# Mutating a nanobody against Protein SCO1/2 from Acetobacteraceae

The target, Protein SCO1/2: MNRRAFVKAGLAAAAAPLALPLTAQTATFTSRGANYFTDAVVTTHEGRQARFYTDLLKNRRVIINFVFVGCTDICDSVTQNLVAVQELLGDRVGRDIFMYSISLLPDFDTPEVLKDYAERFAVKPGWSFLTGQPAEIDLLRWRLGFADIDPERDANIFEHAAMLRIGEERLDRWAMAAALLAPESLVGTINRVLPPPRAL

The starting nanobody, numbered sequentially along its chain: QVQLVESGGGLVQAGGSLRLSCGASGTLSELNLIGWYRQASGKQRELVASITRKGYPSYADSVKGRFTISRDNAKNTVYLQMNSLKPEDTAVYYCKAVRATYTSNYHYWGQGTQVTVSS

Folding the sequences together gives this model.
């Protein structure tokens, strides 16, 4: 996983836009696209189907975590923490930031199960809970960086539930954060990675 | 290793009731999720109801208000109370559970029990 001053696919943009080289030599941020993030079909807790990259990630600013409903200790704590984050971000969620919680156990986490879960925490619009085919969700997990090179640690779905991925897809600008940090600290990180839109 | 054994299926008239039981050979409290799936002839298997370790239930829209899932940790058993049965509820009903540890995820299925609802 990768860098800056110059990193390609994960490249630091125009941190120093000195000269504009030709296409493959250009030192600009570029999105990784559907080939990297996949266009797996996912279903929201409200029963709507979407292509993950094309409909949910492309040109969007996102906060992503993984969850499963049976994980009643750490996942519930993370979800409750993210409710506080959604409150602090206010109108930005659903306008310039979209929140996605992706199931680690999609066979059990049907749209109806996820809907009941979201209602239990009083989740507001702009935050979608996603399920889908297990193999496709597992690939998404790896491509979103919720993975460990050690197979035994990677099999621990509780570790994957403890992290957030924050990013602006178009700029290939991403950060990971521990999901149980204080909500104000998380919003600070979110505002650094995803600064509020400029006023006119 | 956990074995799941379903019982309580059978033939019932429309409007009737059945209670399915899923007995677990291990400690039920170690299972993160347990639930009931059904598969009608020629159709894909669908989740009917699930219950978490803390007792939070969820239901498919098609059974909400008619079916109730519950767990009894002392008996290592999960129940599905099915009321107001319809011919559309005819299917093989399967119990499924997940036990997640920090080193492995284990998935367990029962062998299934037939429920037939006659009109």
């Amino acid at each position: 996983m990768n860098r800056r001053a110059f990193v390609k696919a994960g490249l630091a943009a125009a941190a120093a836009p000195l000269a504009l080289p030709l296409t493959a030599q250009t030192a600009t941020f570029t999105s990784r696209g559907a080939n990297y993030f996949t266009d797996a079909v996912v279903t929201t807790h409200e029963g709507r189907q979407a292509r993950f990259y094309t409909d949910l990630l492309k040109n969007r600013r996102v906060i992503i975590n993984f969850v499963f409903v049976g994980c009643t200790d750490i996942c519930d704590s993370v979800t409750q923490n993210l409710v506080a984050v959604q409150e602090l971000l206010g109108d930005r969620v659903g306008r310039d930031i979209f929140m996605y919680s992706i199931s680690l156990l999609p066979d059990f986490d049907t749209p109806e199960v996820l809907k009941d879960y979201a209602e239990r925490f009083a989740v507001k619009p702009g935050w979608s809970f996603l399920t889908g085919q297990p193999a496709e969700i597992d690939l998404l997990r790896w491509r979103l960086g919720f993975a460990d090179i050690d197979p035994e640690r990677d099999a621990n779905i509780f570790e994957h539930a403890a992290m957030l991925r924050i990013g602006e897809e178009r700029l290939d600008r991403w950060a990971m954060a521990a999901a149980l940090l204080a909500p104000e600290s998380l919003v600070g990180t979110i505002n650094r990675v995803l600064p509020p839109p400029r006023a006119l | 290793q956990v074995q799941l054994v379903e019982s309580g299926g059978g033939l019932v008239q429309a409007g009737g009731s059945l209670r399915l039981s899923c007995g677990a050979s291990g400690t039920l409290s170690e299972l993160n999720l347990i639930g009931w799936y059904r598969q009608a002839s020629g159709k894909q298997r669908e989740l009917v109801a699930s219950i978490t370790r803390k007792g939070y239930p969820s239901y498919a829209d098609s059974v909400k208000g008619r079916f109730t899932i519950s767990r009894d940790n002392a008996k290592n058993t999960v129940y599905l109370q099915m009321n107001s049965l319809k011919p559309e509820d005819t299917a093989v009903y399967y119990c499924k559970a997940v036990r997640a540890t920090y080193t492995s995820n284990y998935h367990y299925w029962g062998q299934g029990t037939q429920v037939t609802v006659s009109s």

All structures and effects on binding described here were computed, and none was measured.

## Ser58 to Asn and Tyr102 to Arg

Swapping Ser58 to Asn in CDR2 and Tyr102 to Arg in CDR3 was predicted to diminish binding greatly. Ser58 had rested against the target's Val113 and hydrogen-bonded to Asp116, while Tyr102 had met the target's Asn156 through packing and a backbone hydrogen bond. The mutant could not be placed reliably on the target, so neither swap could be singled out. The starting nanobody remained the baseline, the best design so far.

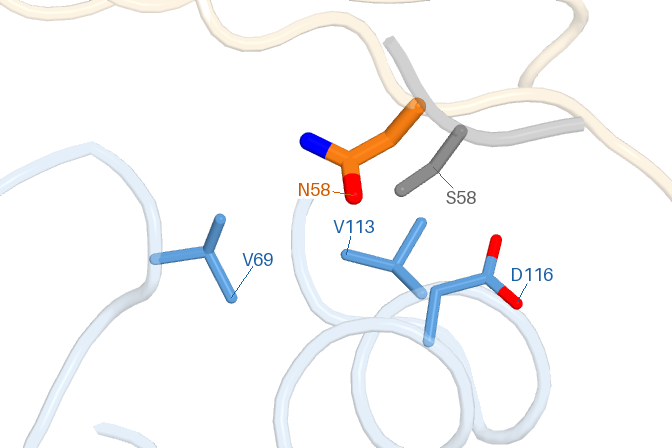
Ser58 to Asn near the target's Val69, Val113 and Asp116, with the old side chain gray, the new one orange and target residues blue. Only one of the repeated predictions is pictured each time, with dashes for its possible hydrogen bonds; a bond that most other predictions lack is treated as absent in the text.

## Arg53 to Asn and Tyr102 to Ser

Arg53 to Asn in CDR2, together with Tyr102 to Ser, was predicted to boost binding. Position 53 traded a salt bridge with the target's Asp73 for a hydrogen bond to Thr72, and the binder's Thr52 gained contact with the target's Gly70. Ser102 only grazed the target's Glu152, Ala155 and Asn156. Exposed salt bridges often contribute little because water competes for both charges, which may explain why this one was dispensable. Both swaps entered the baseline, their separate effects unknown.

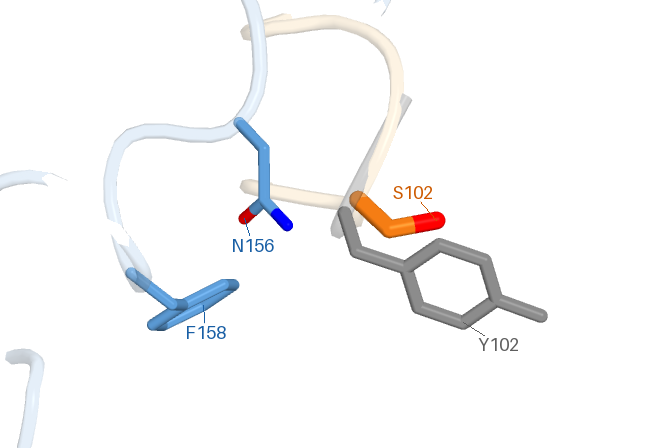
Tyr102 to Ser beside the target's Asn156 and Phe158.

## Val98 to Ala, Thr103 to Arg and Asn105 to Phe

A predicted boost in binding followed three CDR3 swaps: Val98 to Ala, Thr103 to Arg and Asn105 to Phe. Asn105 had touched only the target's Ile157, whereas the phenyl ring also reached Phe68, Leu104 and Leu105, a greasy patch well suited to it. Ala98 kept valine's contact with the target's Phe108, and position 103 stayed peripheral.

Elsewhere, the binder's Asn32 and Ser102 gained hydrogen bonds to the backbone of the target's Gly70 and Asn156, respectively. Ala100 reached the target's Phe68, while Tyr37 lost contact with Phe108. Burial of the ring was a plausible contributor, though this mutant did not isolate it. All three swaps were kept.

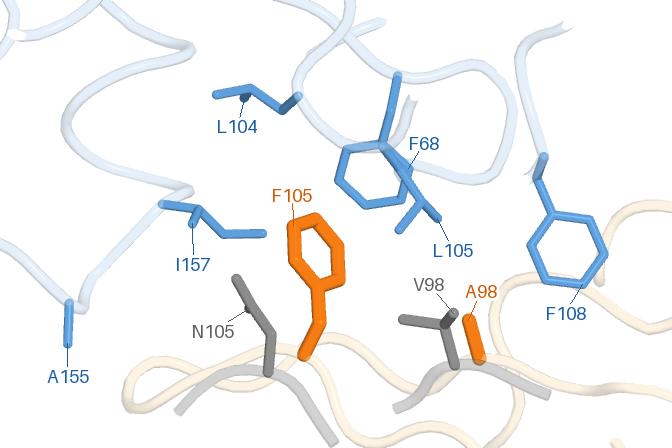
Asn105 to Phe and Val98 to Ala with the target's Phe68, Leu104, Leu105, Phe108, Ala155 and Ile157.

## Tyr56 to Lys and Thr101 to Tyr

Combining Tyr56 to Lys in CDR2 with Thr101 to Tyr in CDR3 was predicted to diminish binding sharply. Lys56 still lay against the target's Arg120, but a positive charge was probably a poorer neighbour for arginine than an aromatic ring. Tyr101 lost threonine's faint contact with the target's Ile157 and Phe158. The binder's Ser58 also lost its hydrogen bond to Asp116, and Asn32 and Thr52 parted from the target's Phe68 and Val69. Neither swap was retained.

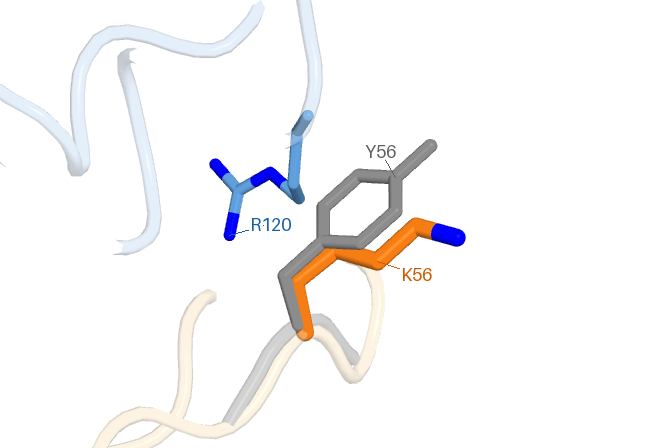
Tyr56 to Lys next to the target's Arg120.

## Ser102 to Asp

Ser102 to Asp left predicted binding about the same. The backbone hydrogen bond to the target's Asn156 gave way to glancing contacts with Glu152, Ala155, Asn156 and Phe158, suggesting that this bond mattered little by itself. The baseline kept serine.

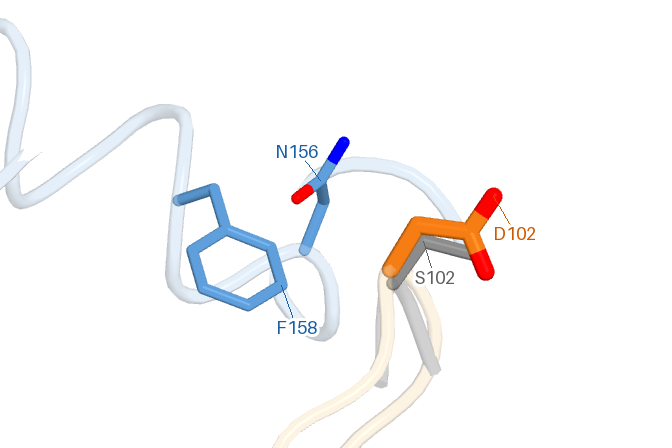
Ser102 to Asp near the target's Asn156 and Phe158.

## Ser104 to Gly

On its own, Ser104 to Gly in CDR3 was predicted to boost binding. Serine had only brushed the target's Ala155, but glycine formed a backbone-to-backbone hydrogen bond with it. Having no side chain, glycine can adopt angles that other residues disfavor, and this probably let the loop settle closer. The gain came despite the loss of a salt bridge between the binder's Lys54 and the target's Asp73. Gly104 joined the baseline.

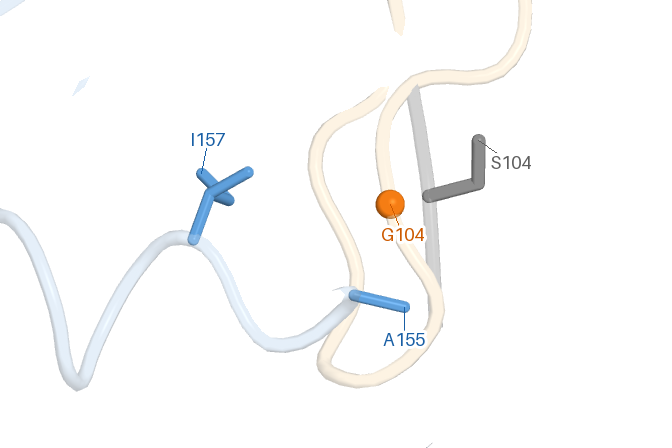
Ser104 to Gly beside the target's Ala155 and Ile157.

## Lys54 to Gln

Predicted binding was essentially unchanged by Lys54 to Gln in CDR2. Both side chains leaned on the target's Thr72, so the charge appeared unnecessary. Nearby contacts were reshuffled: the binder's Leu33 moved from the target's Gly70 to Val69, Asn32 and Thr52 lost packing against Gly70 and Val69, and Ala98 reached the target's Leu105. Lysine stayed.

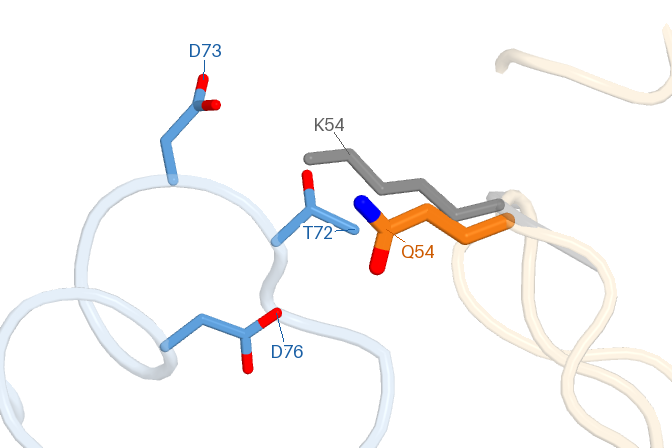
Lys54 to Gln with the target's Thr72, Asp73 and Asp76.

## Ser102 to Trp, Phe105 to Leu and Tyr106 to Asp

The CDR3 mutant carrying Ser102 to Trp, Phe105 to Leu and Tyr106 to Asp was predicted to diminish binding. The new leucine held the target's Leu105 and Ile157 but missed Phe68 and Leu104, apparently covering less of the patch than the ring had. Trp102 lost the backbone bond to the target's Asn156 and merely skimmed the surface. Position 106 had no lasting target contact before or after. The cost could not be assigned to one swap, and all three were dropped.

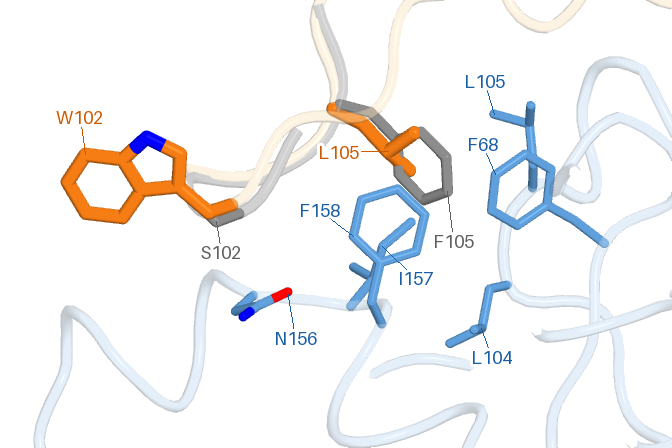
Phe105 to Leu and Ser102 to Trp with the target's Phe68, Leu104, Leu105, Asn156, Ile157 and Phe158.

## Phe105 to Tyr

Phe105 to Tyr, the addition of a single hydroxyl, was predicted to diminish binding greatly. Tyrosine kept the target's Leu105 and Ile157 but lost Phe68 and Leu104. The patch may have offered neither room nor a partner for a polar tip. The binder's Thr52 gained contact with the target's Thr72 and Lys54 regained its salt bridge to Asp73, without making up the loss. Phenylalanine remained.

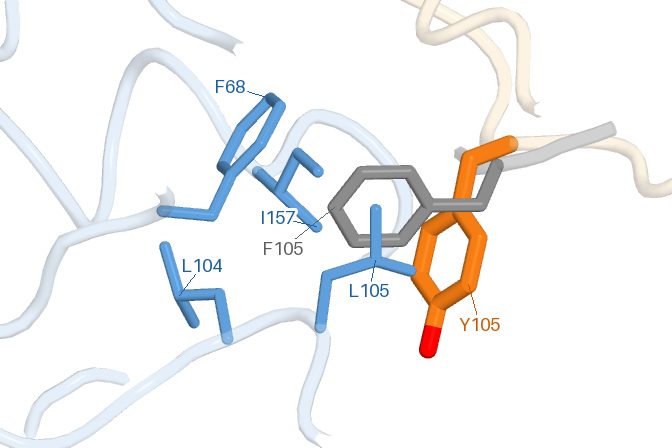
Phe105 to Tyr among the target's Phe68, Leu104, Leu105 and Ile157.

## Tyr56 to Ser and Ala100 to Ile

Tyr56 to Ser, paired with Ala100 to Ile in CDR3, was predicted to diminish binding steeply. Ser56 no longer reached the target's Arg120. Ile100 added the target's Ile157 to alanine's contacts with Phe68 and Phe158, but the binder's Asn32 lost its hold on Phe68 and Gly70, hydrogen bond included. The missing ring, crowding by isoleucine or both could have been responsible. The baseline stood.

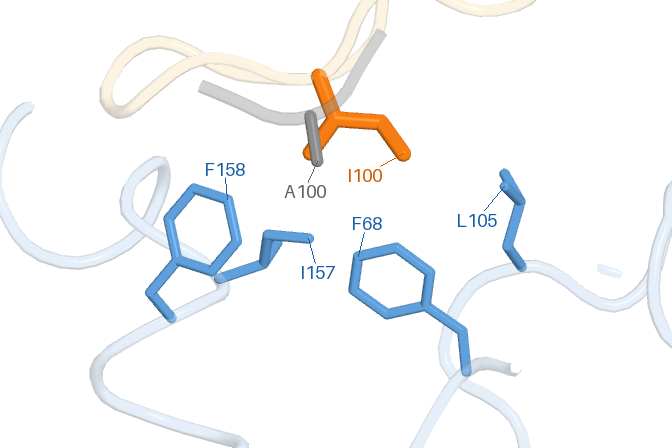
Ala100 to Ile with the target's Phe68, Leu105, Ile157 and Phe158.

## Thr52 to Ile, Ser58 to Ala and Arg103 to Leu

Binding was predicted to diminish markedly with Thr52 to Ile and Ser58 to Ala in CDR2, plus Arg103 to Leu. Ile52 retained the target's Gly70 but lost Val69, and the binder's Asn32 stopped packing against Gly70. Ala58 still touched the target's Val113 but had no hydroxyl to offer Asp116. Leu103, like arginine, hardly met the target's Ala155. The CDR2 swaps were therefore the likelier causes, and none of the three was kept.

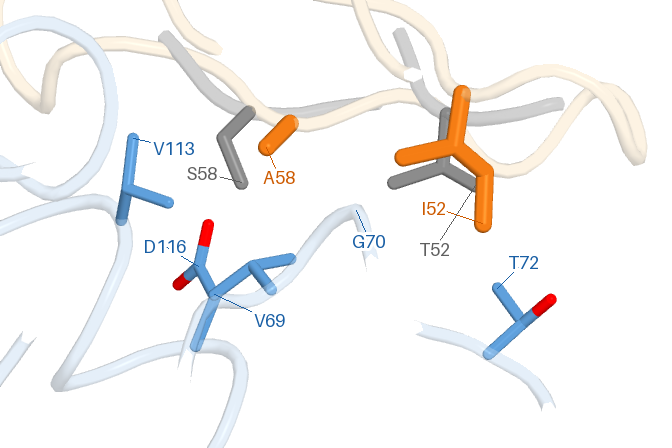
Thr52 to Ile and Ser58 to Ala with the target's Val69, Gly70, Thr72, Val113 and Asp116.

## Thr52 to Trp

Thr52 to Trp alone was predicted to diminish binding severely. The indole touched the target's Gly70 and Thr72 in place of Val69 and Gly70, and the binder's Asn32 lost its packing and hydrogen bond at the target's Phe68 and Gly70. As with isoleucine, a larger side chain here seemed to disturb the close fit of CDR1 against this target loop. Threonine was retained.

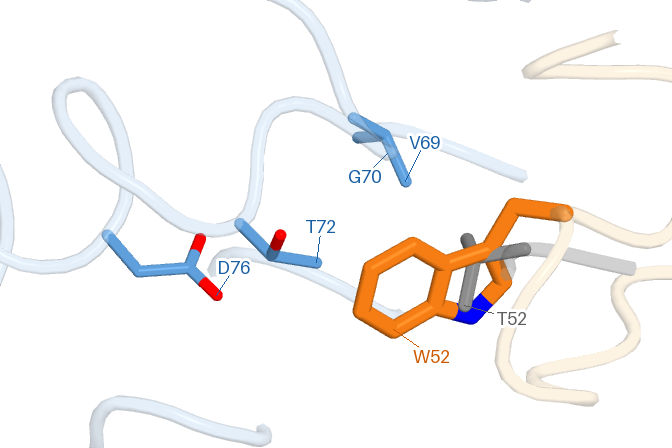
Thr52 to Trp near the target's Val69, Gly70, Thr72 and Asp76.

## Phe105 to Asn

Reverting Phe105 to Asn was predicted to diminish binding greatly. Like leucine and tyrosine, asparagine touched the target's Leu105 and Ile157 but not Phe68 or Leu104. The binder's Ser102 and Gly104 also lost their backbone bonds to the target's Asn156 and Ala155, although the salt bridge from Lys54 to the target's Asp73 returned. The ring thus appeared both to fill the patch and to steady CDR3, and it stayed in the baseline.

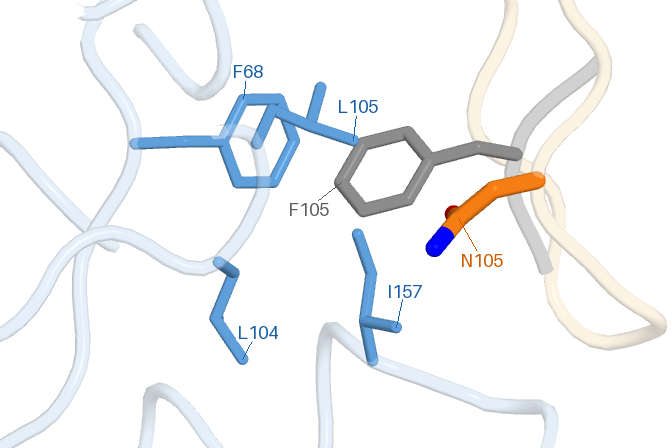
Phe105 to Asn among the target's Phe68, Leu104, Leu105 and Ile157.

## Leu33 to Trp and Thr101 to Phe

Leu33 to Trp in CDR1, with Thr101 to Phe, was predicted to diminish binding strongly. Leucine had spanned the target's Gly70 and Phe108, whereas tryptophan met only Phe108. The binder's His107 gained contact with that ring, but Leu47 and Ser50 lost it, and Asn32 left the target's Phe68. Phe101 remained marginal. Crowding around Phe108 was a reasonable, though unisolated, explanation, and both swaps were discarded.

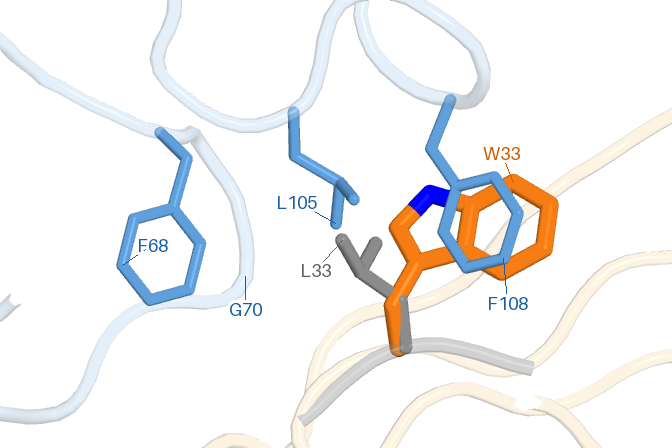
Leu33 to Trp with the target's Phe68, Gly70, Leu105 and Phe108.

## Ser50 to Val

Ser50 to Val in CDR2 made no appreciable difference to predicted binding. Both residues sat against the target's Phe108, suggesting that a small, uncharged side chain sufficed with or without a hydroxyl. Serine was left in place.

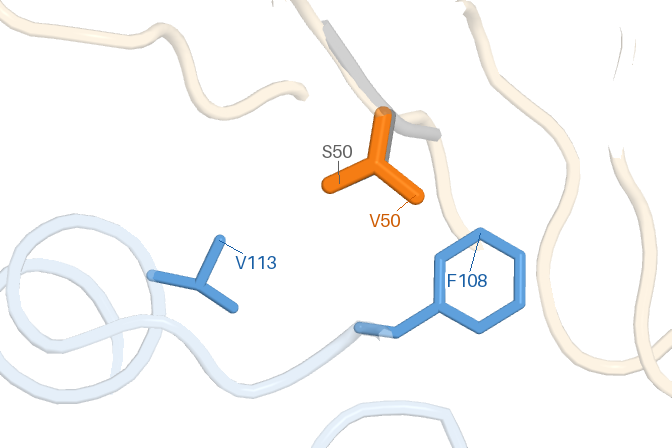
Ser50 to Val beside the target's Phe108 and Val113.

## Ser50 to Glu

Ser50 to Glu was predicted to diminish binding. Glutamate kept the target's Phe108 and reached Val113, but brought its negative charge close to Asp109. The binder's Leu47 and Thr52 also lost contact with the target's Phe108 and Gly70, respectively. Repulsion and extra length probably outweighed the added contact, and the baseline was unchanged.

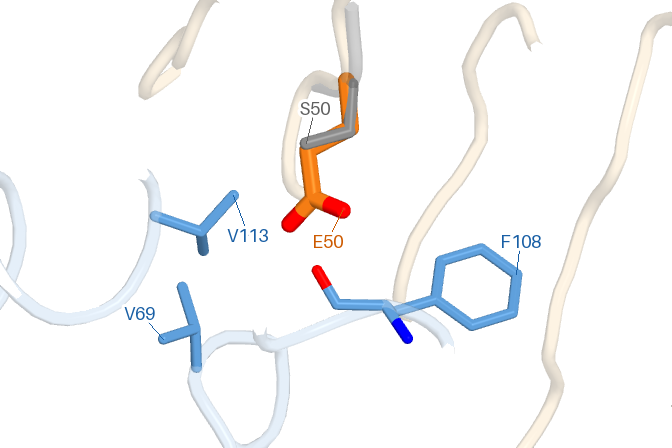
Ser50 to Glu with the target's Val69, Phe108 and Val113.

## The resulting nanobody

The best design overall carried Arg53 to Asn, Val98 to Ala, Tyr102 to Ser, Thr103 to Arg, Ser104 to Gly and Asn105 to Phe. Together these were predicted to boost binding greatly over the start, with a confidently modelled interface.

Its sequence: QVQLVESGGGLVQAGGSLRLSCGASGTLSELNLIGWYRQASGKQRELVASITNKGYPSYADSVKGRFTISRDNAKNTVYLQMNSLKPEDTAVYYCKAARATSRGFYHYWGQGTQVTVSS

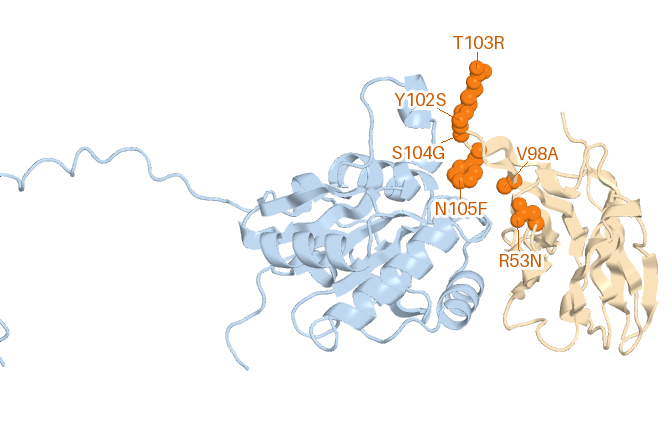
The whole final complex, with the target pale blue, the binder pale orange and side chains that differ from the start as orange spheres.

## What the predictions favored against this target

The clearest preference was for phenylalanine at binder position 105, covering the target's Phe68, Leu104, Leu105 and Ile157, with glycine at 104 bonding to the backbone of the target's Ala155. The target's Phe108 formed another hydrophobic centre, surrounded by the binder's Leu33, Leu47, Ser50, Lys96 and Ala98, where position 50 suited a small, uncharged residue. Tyr37 and Lys96 also made polar contacts with the target's Asp107.

Along the target loop from Phe68 to Thr72, the predictions favored a compact Thr52 and an undisturbed Asn32, with Asn53 bonding to Thr72. Tyr56 against the target's Arg120, Ser58 bonded to Asp116 and a small Ala100 also seemed worth preserving, although they were changed only in combinations. Binder positions 54 and 102 each tolerated another polar residue.

The predictions argued against tyrosine or a smaller residue at 105, bulk at 52 and perhaps 33, and a negative charge at 50. Salt bridges to the target's Asp73 appeared dispensable and did not compensate for lost hydrophobic packing.